# Antibody mutations against a DUF2147 domain-containing protein

The target was a DUF2147 domain-containing protein from Roseobacteraceae: MIRIVATLALSLATTAVPAAAQDLLGGYFAFIGTADMHNSKGVRLTNFCGILQQDRANVHKFRIRQEYDEGDPWFTTLAARQKIAADCRIGAGSEYIRNAVLRGEERYVRVQVYGWGGVPEFVVVHEGAG

The starting antibody Fv, with heavy chain (HC) and light chain (LC) each numbered sequentially: VH: EVQLVESGGGLVQPGGSLRLSCAASGFTFRYATMHWVRQAPGKGLEWVGAIFLPFGKTNYADSVKGRFTISADTSKNTAYLQMNSLRAEDTAVYYCARSTYGYFGQLMDYWGQGTLVTVSS VL: DIQMTQSPSSLSASVGDRVTITCRASQVIDVNLAWYQQKPGKAPKLLIYAANKLQSGVPSRFSGSGSGTDFTLTISSLQPEDFATYYCQQDIRSPYTFGQGTKVEIK

Predicted structure:
């Protein structure tokens, strides 16, 4: 046994990473439309994660529900929605979505919500229409 | 209760054409993704293609691109698979399946019982 | 396209055995992996979605694990009704490809 490896493997073995215990809480299907691309004052958003947060604000706060937008149970409050802007990720193979949305193209996305004990920590976005 | 019923299978010669139908009930059809999956005799499952009904967007496996076309009629809650230029290797049971949009993506949670297509001289 | 490779292609087991089937994706698919059961002459039935979540009505002896590219379906104590063919499928991007299948037979 390598001494652990002992000691080396030791230092590895003693760091239980919370991320390995993070759970997929669920997800929702969202239509990212023109209304999501502007804030409530009509200013154009230029940040993809901000647009994604605006989509949930439109659904939950402003009651602007675009066709094919789903609701969700995680982003009903401002504090929860701010986590979207803080940490949203684009899934492998879906990077083109960021540029398409920033160019003003409307897109369907599948948003997967990860966290602990029902509390969202970050989201991962995938192409929703295939 | 969700039901999917395929129809239109049969015997056809190579180079021929056939249209399959998938009649759906028990869910909101216009929000679904409708998939076609085939299984050659004694073989595994092969995804053929799908239509995302909200936009009418279709995607196909490489093995059928250019020969097969998926469409739907939302007034009839029916998806279709138009198969042209059929080949012997297209012989299979063809299933339709729906996936619900929502929390976990493109899950094929309900399937029809399938319809047999035989391509033979 | 994302290729899904299952192993083994077939296995023989007795009632009560623990059965493990693996599935490997050619690209990272996070947890976007489903498992299906198919009995002869029947349509496939969804067992597991999102790699480890049990579909409603599926017995708890079925479980799934894995993320990224490597996934496992486990049947903890095989029952007579579990002799079937099992398929994995990725559902992250079209074409939504299946594995080749694993046939579980009575020994």
């Amino acid at each position: 046994m390598i001494r652990i490896v002992a000691t080396l493997a030791l230092s590895l073995a003693t760091t239980a990473v919370p991320a390995a215990a993070q759970d997929l809480l669920g997800g929702y299907f969202a239509f990212i439309g023109t209304a999501d691309m502007h804030n409530s004052k009509g200013v154009r958003l230029t940040n993809f994660c901000g647009i994604l947060q605006q989509d949930r604000a439109n659904v939950h706060k402003f009651r602007i529900r675009q066709e094919y937008d789903e609701g969700d149970p995680w982003f009903t409050t401002l504090a929860a929605r701010q986590k979207i802007a803080a940490d949203c990720r684009i899934g492998a193979g879906s990077e083109y979505i960021r540029n398409a949305v920033l160019r003003g193209e409307e897109r369907y996305v599948r948003v997967q919500v990860y966290g602990w004990g029902g509390v969202p920590e970050f989201v991962v976005v995938h192409e929703g229409a295939g | 209760e969700v039901q999917l019923v395929e129809s239109g299978g049969g015997l056809v010669q190579p180079g021929g054409s056939l249209r399959l139908s998938c009649a759906a009930s028990g869910f909101t059809f216009r929000y679904a993704t409708m998939h076609w999956v085939r299984q050659a005799p004694g073989k595994g499952l092969e995804w053929v293609g799908a239509i995302f009904l909200p936009f009418g967007k279709t995607n196909y496996a490489d093995s059928v691109k250019g020969r097969f076309t998926i469409s739907a009629d939302t007034s009839k809650n029916t998806a279709y698979l138009q198969m042209n230029s059929l080949r012997a290797e297209d012989t299979a049971v063809y299933y339709c399946a729906r996936s619900t949009y929502g929390y976990f993506g493109q899950l094929m949670d309900y399937w029809g019982q399938g319809t047999l297509v035989t391509v033979s001289s | 396209d994302i290729q899904m490779t299952q192993s083994p292609s077939s296995l023989s087991a007795s009632v009560g055995d623990r059965v493990t089937i693996t599935c490997r994706a050619s690209q990272v698919i996070d947890v976007n992996l489903a498992w299906y059961q198919q009995k002869p002459g029947k349509a496939p039935k969804l067992l597991i979605y999102a790699a480890n979540k049990l579909q409603s009505g599926v017995p708890s002896r079925f479980s799934g694990s894995g993320s990224g590219t490597d996934f496992t379906l486990t049947i903890s104590s095989l029952q007579p009704e579990d002799f079937a063919t099992y398929y994995c499928q990725q559902d992250i991007r079209s074409p939504y490809t299946f594995g080749q299948g694993t046939k579980v037979e009575i020994k």

All structures and binding effects described here were predicted by computation, and none was measured.

## LC aspartate 30 to glutamate

LC Asp30, which only grazed target Tyr114, Val124 and His126, was lengthened to glutamate. The variant scored above the starting design and became the parent. Glu30 hydrogen-bonded to target His126 and the Ala92 backbone, suggesting that one extra methylene brought the carboxylate within reach.

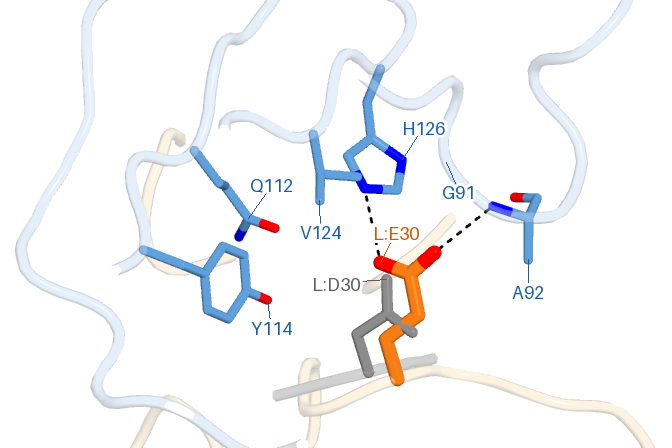
LC aspartate 30 (gray) to glutamate (orange), with target residues including Ala92 and His126 in blue. These views use one predicted model apiece and draw its polar contacts as dashes; the text goes by what most predictions agree on, which may be fewer bonds.

## LC alanine 50 to methionine

Methionine replaced LC Ala50, which lightly touched target Leu24. Predicted binding was far weaker than the parent's. Met50 packed against Leu24, but HC Tyr103 lost its packing on target Gly27. The larger side chain may have crowded this part of the interface.

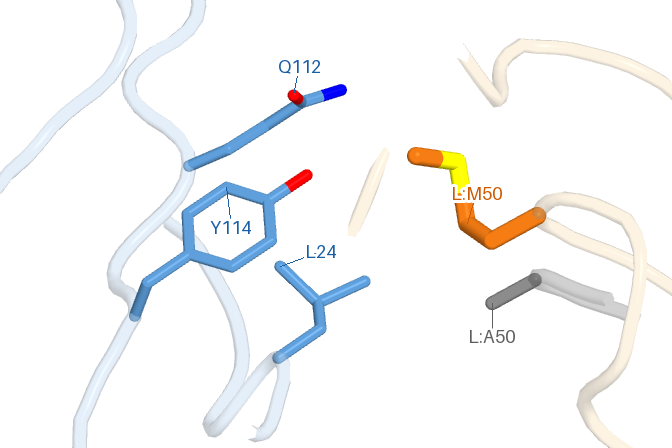
LC alanine 50 to methionine, with target Leu24, Gln112 and Tyr114.

## HC phenylalanine 52 to threonine

HC Phe52, lying against target Tyr108 and Ala129, became threonine. The variant scored about level with the parent and was not kept. Thr52 retained both contacts while polar interactions rearranged elsewhere, so the aromatic ring appeared dispensable.

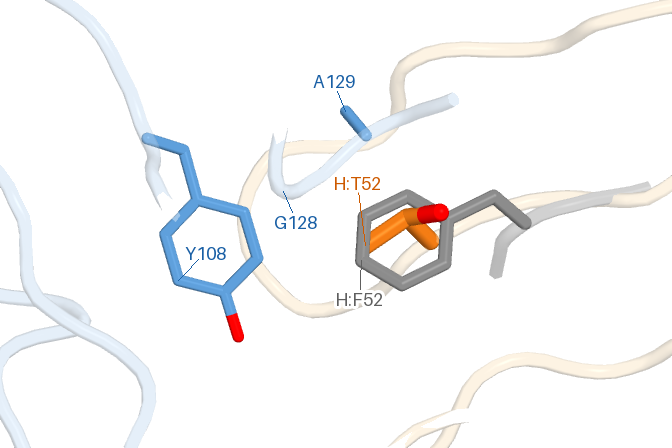
HC phenylalanine 52 to threonine, beside target Tyr108 and Ala129.

## HC phenylalanine 55 to isoleucine, LC serine 94 to valine

Isoleucine replaced HC Phe55, which contacted target Tyr68, Tyr108 and Ala129, and valine replaced LC Ser94, which scarcely reached target Gly130. The pair was predicted to bind better and became the new parent.

Ile55 packed only against Tyr108, while Val94 settled onto Gly130. HC Lys57 also gained a hydrogen bond to the Gly130 backbone, and HC Arg30 a salt bridge with target Glu67. Compact, branched side chains may have fitted better around the target's C-terminus, although neither mutation was tested alone.

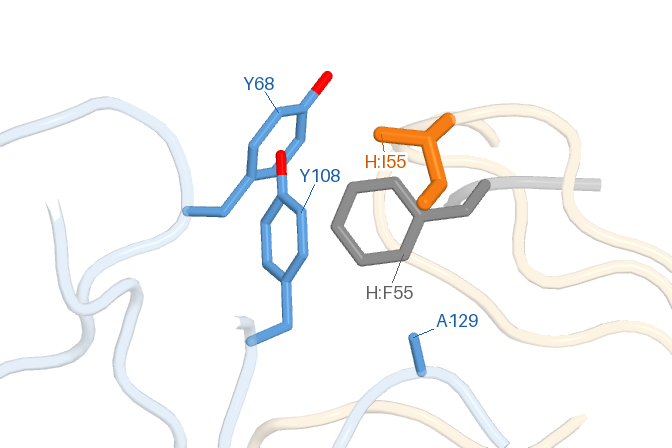
HC phenylalanine 55 to isoleucine, with target Tyr68, Tyr108 and Ala129.

## HC glutamine 106 to aspartate, LC lysine 53 to arginine

HC Gln106, which brushed target Gly128, became aspartate. Arginine replaced LC Lys53, which formed a salt bridge with target Asp23, packed against target Leu24 and hydrogen-bonded to its backbone. The variant scored far below the parent.

Arg53 kept only the hydrogen bond, and Asp106 made marginal contact with target Arg110 and Ala129. The new carboxylate may have lacked a good partner, but this variant could not separate the mutations.

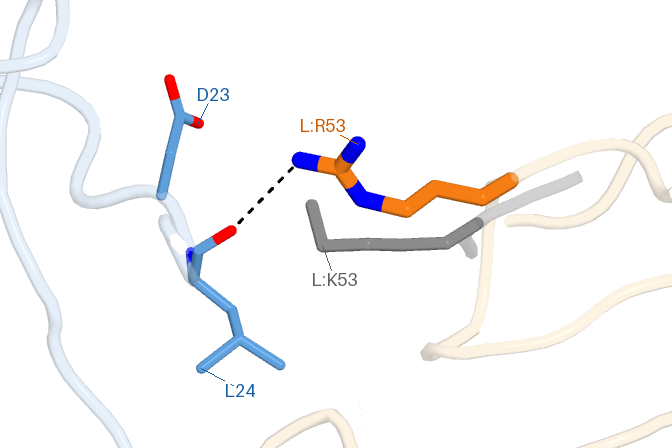
LC lysine 53 to arginine, beside target Asp23 and Leu24.

## LC arginine 93 to tyrosine

LC Arg93 lay against target Gly93 and hydrogen-bonded to the Ala92 backbone. With tyrosine there, predicted binding was essentially unchanged, and the parent was retained. Tyr93 preserved both interactions and added packing against target Gly91 and His126. Losses elsewhere, including the bond from LC Glu30 to Ala92, may have offset the gain.

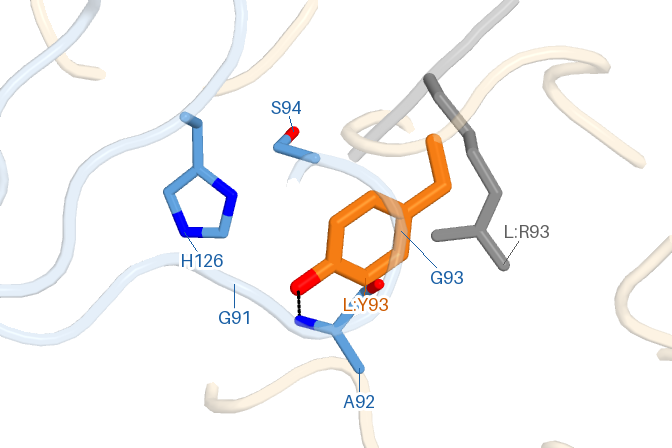
LC arginine 93 to tyrosine, with target Gly91, Ala92, Gly93 and His126.

## HC proline 54 to leucine, LC arginine 93 to tyrosine

HC Pro54, resting on target Tyr68, became leucine, while tyrosine again replaced LC Arg93 beside target Ala92 and Gly93. This combination was far inferior by the score. Leu54 still met Tyr68 and Tyr93 repeated its contacts, but HC Phe52 left target Phe29 and Tyr108, and the HC Arg30 salt bridge disappeared. Since tyrosine alone was tolerated, either the leucine or the pairing seemed responsible.

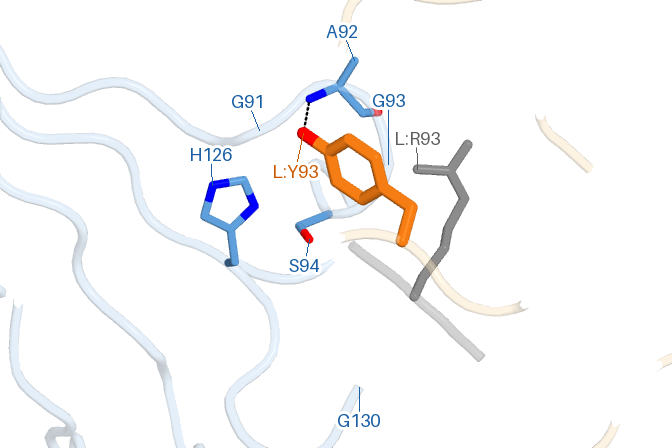
LC arginine 93 to tyrosine, near target Ala92, Gly93, His126 and Gly130.

## HC phenylalanine 104 to tyrosine, LC glutamate 30 to leucine

Tyrosine replaced HC Phe104, which covered target Leu24 and Gly26, and leucine replaced LC Glu30, the partner of target Ala92 and His126. The variant was predicted to bind much worse.

Tyr104 added a hydrogen bond to the target Leu25 backbone, and Leu30 packed against target Tyr114. However, the pose shifted, and the Glu30 hydrogen bonds vanished along with that from LC Asn32 to target Arg110. Lost polar anchoring was a plausible cause, though the tyrosine could also have contributed.

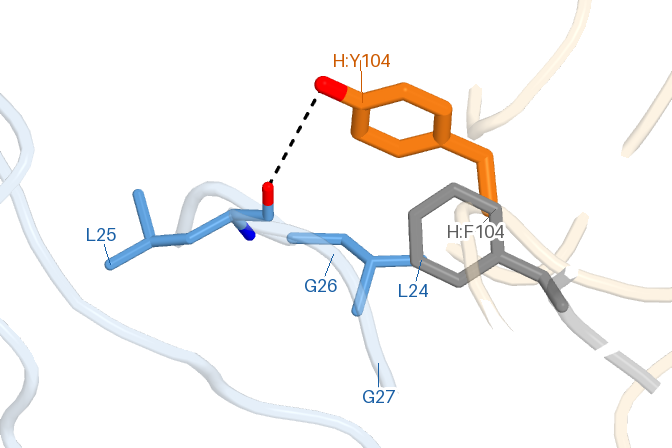
HC phenylalanine 104 to tyrosine, alongside target Leu24 through Gly27.

## HC glutamine 106 to aspartate

HC Gln106, at the fringe of target Gly128, was next changed to aspartate alone. Predicted binding was much weaker. Asp106 approached target Arg110 without forming a salt bridge, the pose shifted, and LC Val94 came away from target Gly130. Partly burying an unpaired charge may have been costly, and this mutation could account for the earlier pair's decline.

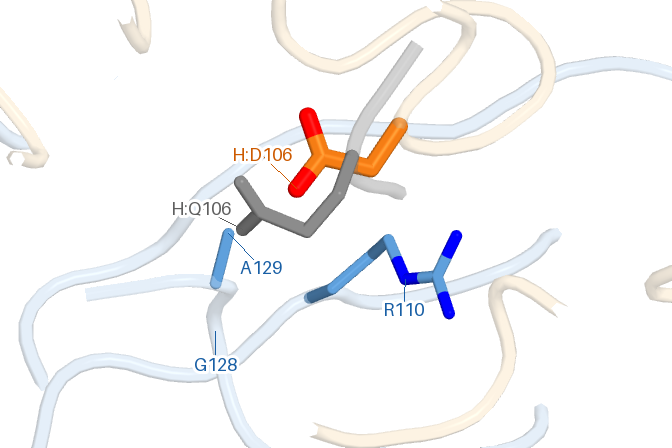
HC glutamine 106 to aspartate, with target Arg110, Gly128 and Ala129.

## LC lysine 53 to arginine

Arginine alone replaced LC Lys53, the partner of target Asp23 and Leu24. The variant scored on a par with the parent and was set aside. Arg53 held only the hydrogen bond to the Leu24 backbone, implying that the Asp23 salt bridge contributed little.

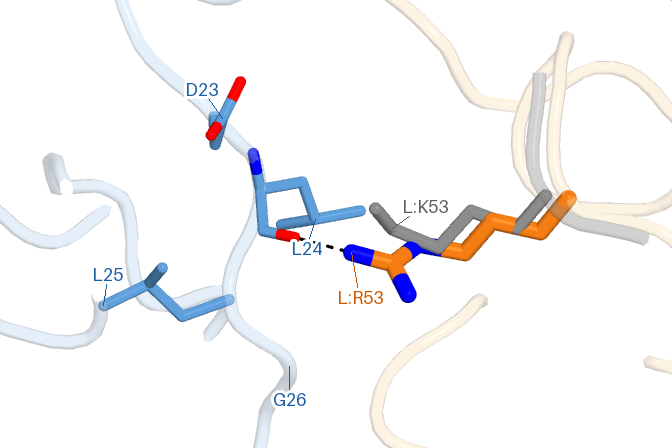
LC lysine 53 to arginine, alongside target Asp23 through Gly26.

## LC glutamate 30 to valine, LC asparagine 32 to leucine

LC Glu30, hydrogen-bonded to target Ala92 and His126, became valine, and LC Asn32, bonded to target Arg110 and Gln112, became leucine. The result scored far below the parent. No reliable binding orientation emerged, so contacts could not be assigned. Neither new side chain could form hydrogen bonds, which probably mattered against this polar patch.

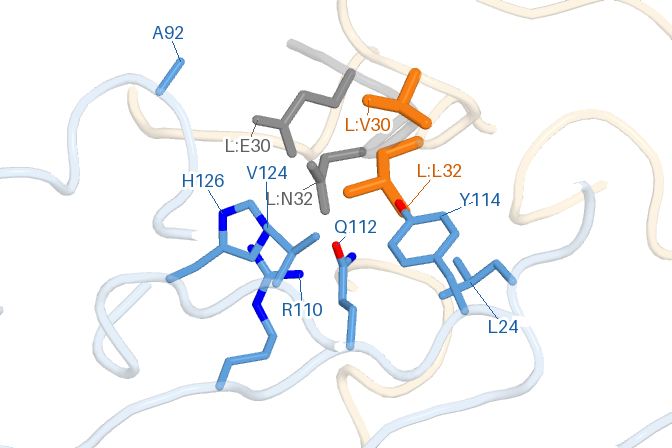
LC glutamate 30 to valine and asparagine 32 to leucine, with target Ala92, Arg110, Gln112 and His126.

## LC asparagine 32 to phenylalanine, LC lysine 53 to glutamine

Phenylalanine replaced LC Asn32 opposite target Arg110 and Gln112, and glutamine replaced LC Lys53 opposite target Asp23 and Leu24. The variant was inferior by the score. Phe32 traded hydrogen bonds for packing on Gln112, while Gln53 found no stable partner. Either loss of polar contact could have explained the decline.

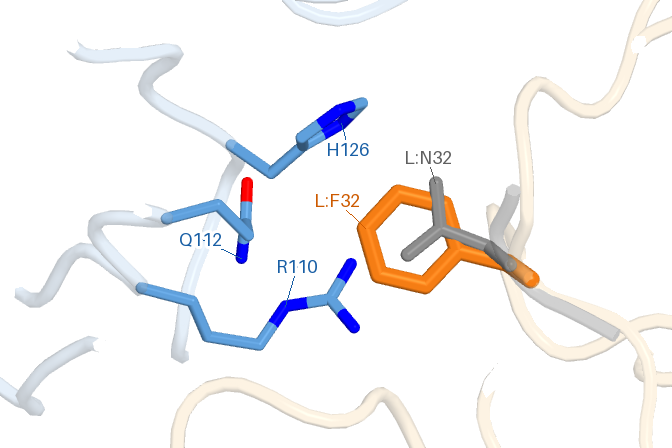
LC asparagine 32 to phenylalanine, with target Arg110, Gln112 and His126.

## HC tyrosine 31 to phenylalanine, HC glycine 105 to serine

HC Tyr31, packed against target Tyr68, became phenylalanine, and HC Gly105, just touching target Arg110, became serine. Predicted binding hardly moved, and neither mutation was kept. Both contacts persisted, and the HC Phe104 backbone gained hydrogen bonds to target Arg110 and Gln112. The Tyr31 hydroxyl thus seemed unnecessary.

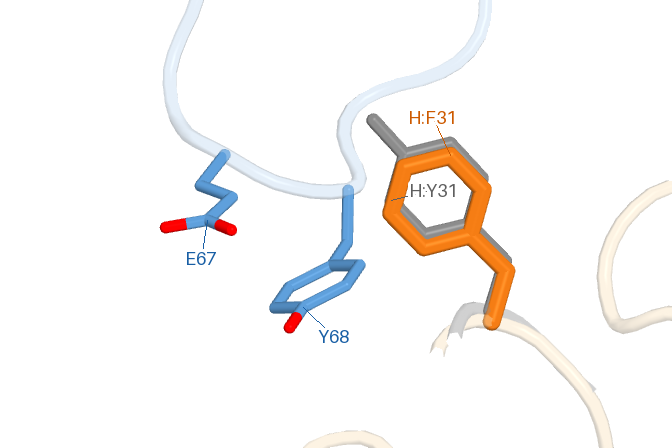
HC tyrosine 31 to phenylalanine, beside target Glu67 and Tyr68.

## HC proline 54 to valine, HC phenylalanine 104 to glycine

Valine replaced HC Pro54 on target Tyr68, and glycine replaced HC Phe104 on target Leu24 and Gly26. The variant scored about the same as the parent, which stayed. Val54 reached target Tyr108 as well as Tyr68, and the Gly104 backbone hydrogen-bonded to target Arg110. Either the phenyl ring mattered little or the new contacts compensated for it.

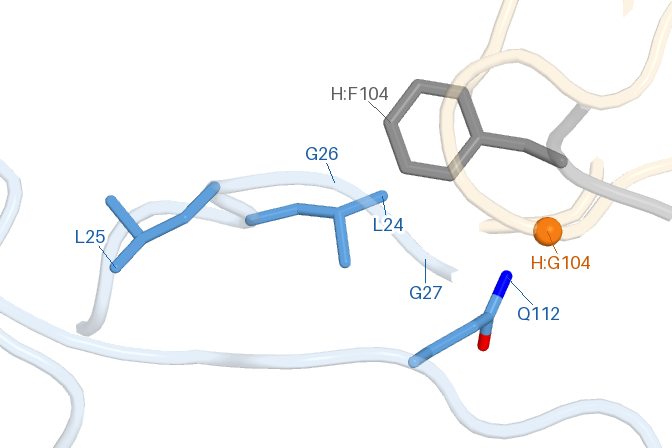
HC phenylalanine 104 to glycine, with target Leu24, Gly26 and Gln112.

## HC lysine 57 to asparagine, HC tyrosine 101 to phenylalanine

HC Lys57, which touched target Ala129 and bonded to the Gly130 backbone, became asparagine. HC Tyr101, against target Phe29 and Glu70, became phenylalanine. The pair was predicted to bind worse. Asn57 bonded to the Ala129 backbone instead, and Phe101 kept only Phe29. Losing either the positive charge near the target's C-terminus or the hydroxyl near Glu70 may have been responsible.

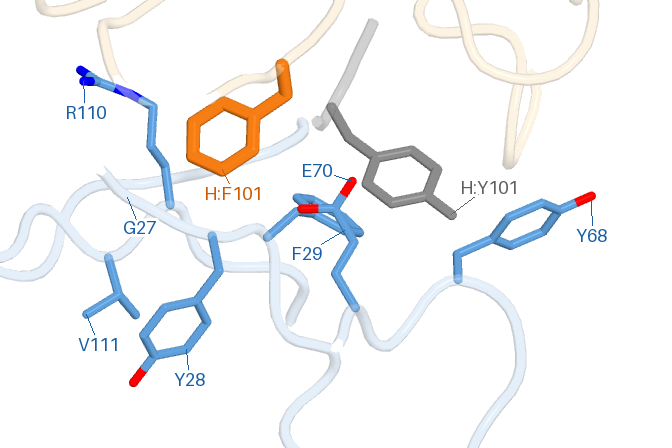
HC tyrosine 101 to phenylalanine, with target Phe29, Tyr68 and Glu70.

## HC proline 54 to leucine

HC Pro54, the neighbor of target Tyr68, was changed to leucine alone. Predicted binding was similar to the parent's, and the mutation was not adopted. Leu54 packed against target Tyr68 and Tyr108. HC Arg30 and Phe52 lost the same contacts as when leucine accompanied LC Tyr93, so those losses did not explain why two individually tolerated mutations scored so poorly together.

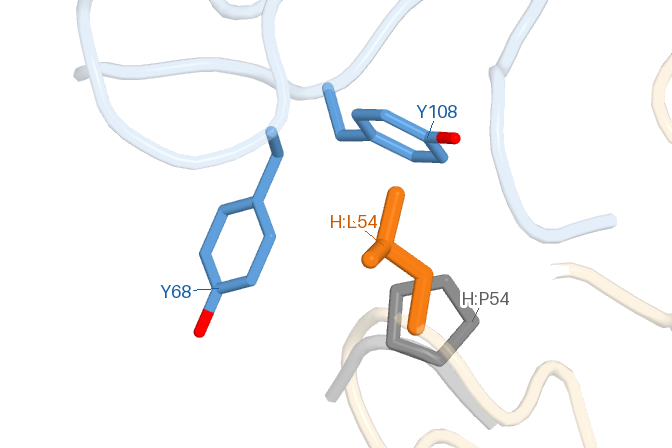
HC proline 54 to leucine near target Tyr68 and Tyr108, with the parent laid onto the new pose.

## HC glycine 102 to glutamate, LC asparagine 32 to tryptophan

Glutamate replaced HC Gly102, which skimmed target Glu70, and tryptophan replaced LC Asn32, the partner of target Arg110 and Gln112. The variant was far inferior by the score and could not be placed reliably on the target. Repulsion from Glu70 and a bulky indole at a polar site were both plausible causes.

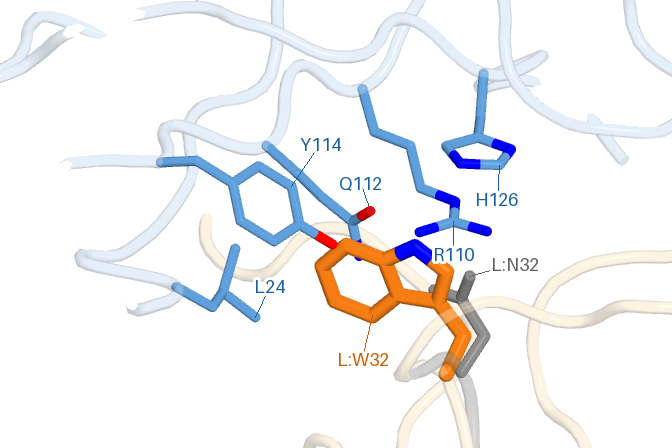
LC asparagine 32 to tryptophan near target Arg110 and Gln112, with the variant laid onto the parent's pose.

## The final design and what the predictions favored

The best design carried LC aspartate 30 to glutamate, HC phenylalanine 55 to isoleucine and LC serine 94 to valine. It scored far above the start, with a confidently modelled interface.

Its sequence was: VH: EVQLVESGGGLVQPGGSLRLSCAASGFTFRYATMHWVRQAPGKGLEWVGAIFLPIGKTNYADSVKGRFTISADTSKNTAYLQMNSLRAEDTAVYYCARSTYGYFGQLMDYWGQGTLVTVSS VL: DIQMTQSPSSLSASVGDRVTITCRASQVIEVNLAWYQQKPGKAPKLLIYAANKLQSGVPSRFSGSGSGTDFTLTISSLQPEDFATYYCQQDIRVPYTFGQGTKVEIK

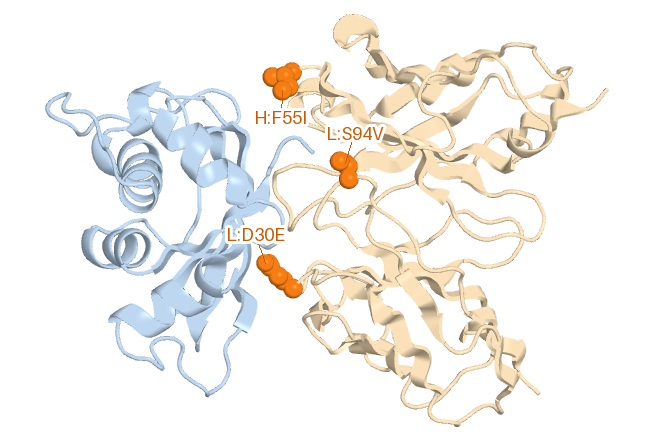
The final complex, with the target pale blue, the binder pale orange and the mutated side chains as orange spheres.

The predictions favored polar LC anchors: glutamate at 30, long enough to reach target Ala92 and His126, asparagine at 32 for target Arg110 and Gln112, and lysine or arginine at 53 for the target Leu24 backbone. Around target Tyr108 and the C-terminus, they favored the branched hydrophobic pair HC Ile55 and LC Val94. Keeping HC Lys57 by target Gly130 together with HC Tyr101 on target Phe29 and Glu70 was also preferred.

HC positions 31, 52, 54 and 104 and LC position 93 supplied packing but tolerated substitution in some variants. The changes to avoid were aspartate at HC 106, methionine at LC 50, and HC Leu54 combined with LC Tyr93. Hydrophobic residues at LC 30 or 32 and glutamate at HC 102 were also disfavored, although that evidence came only from paired mutations.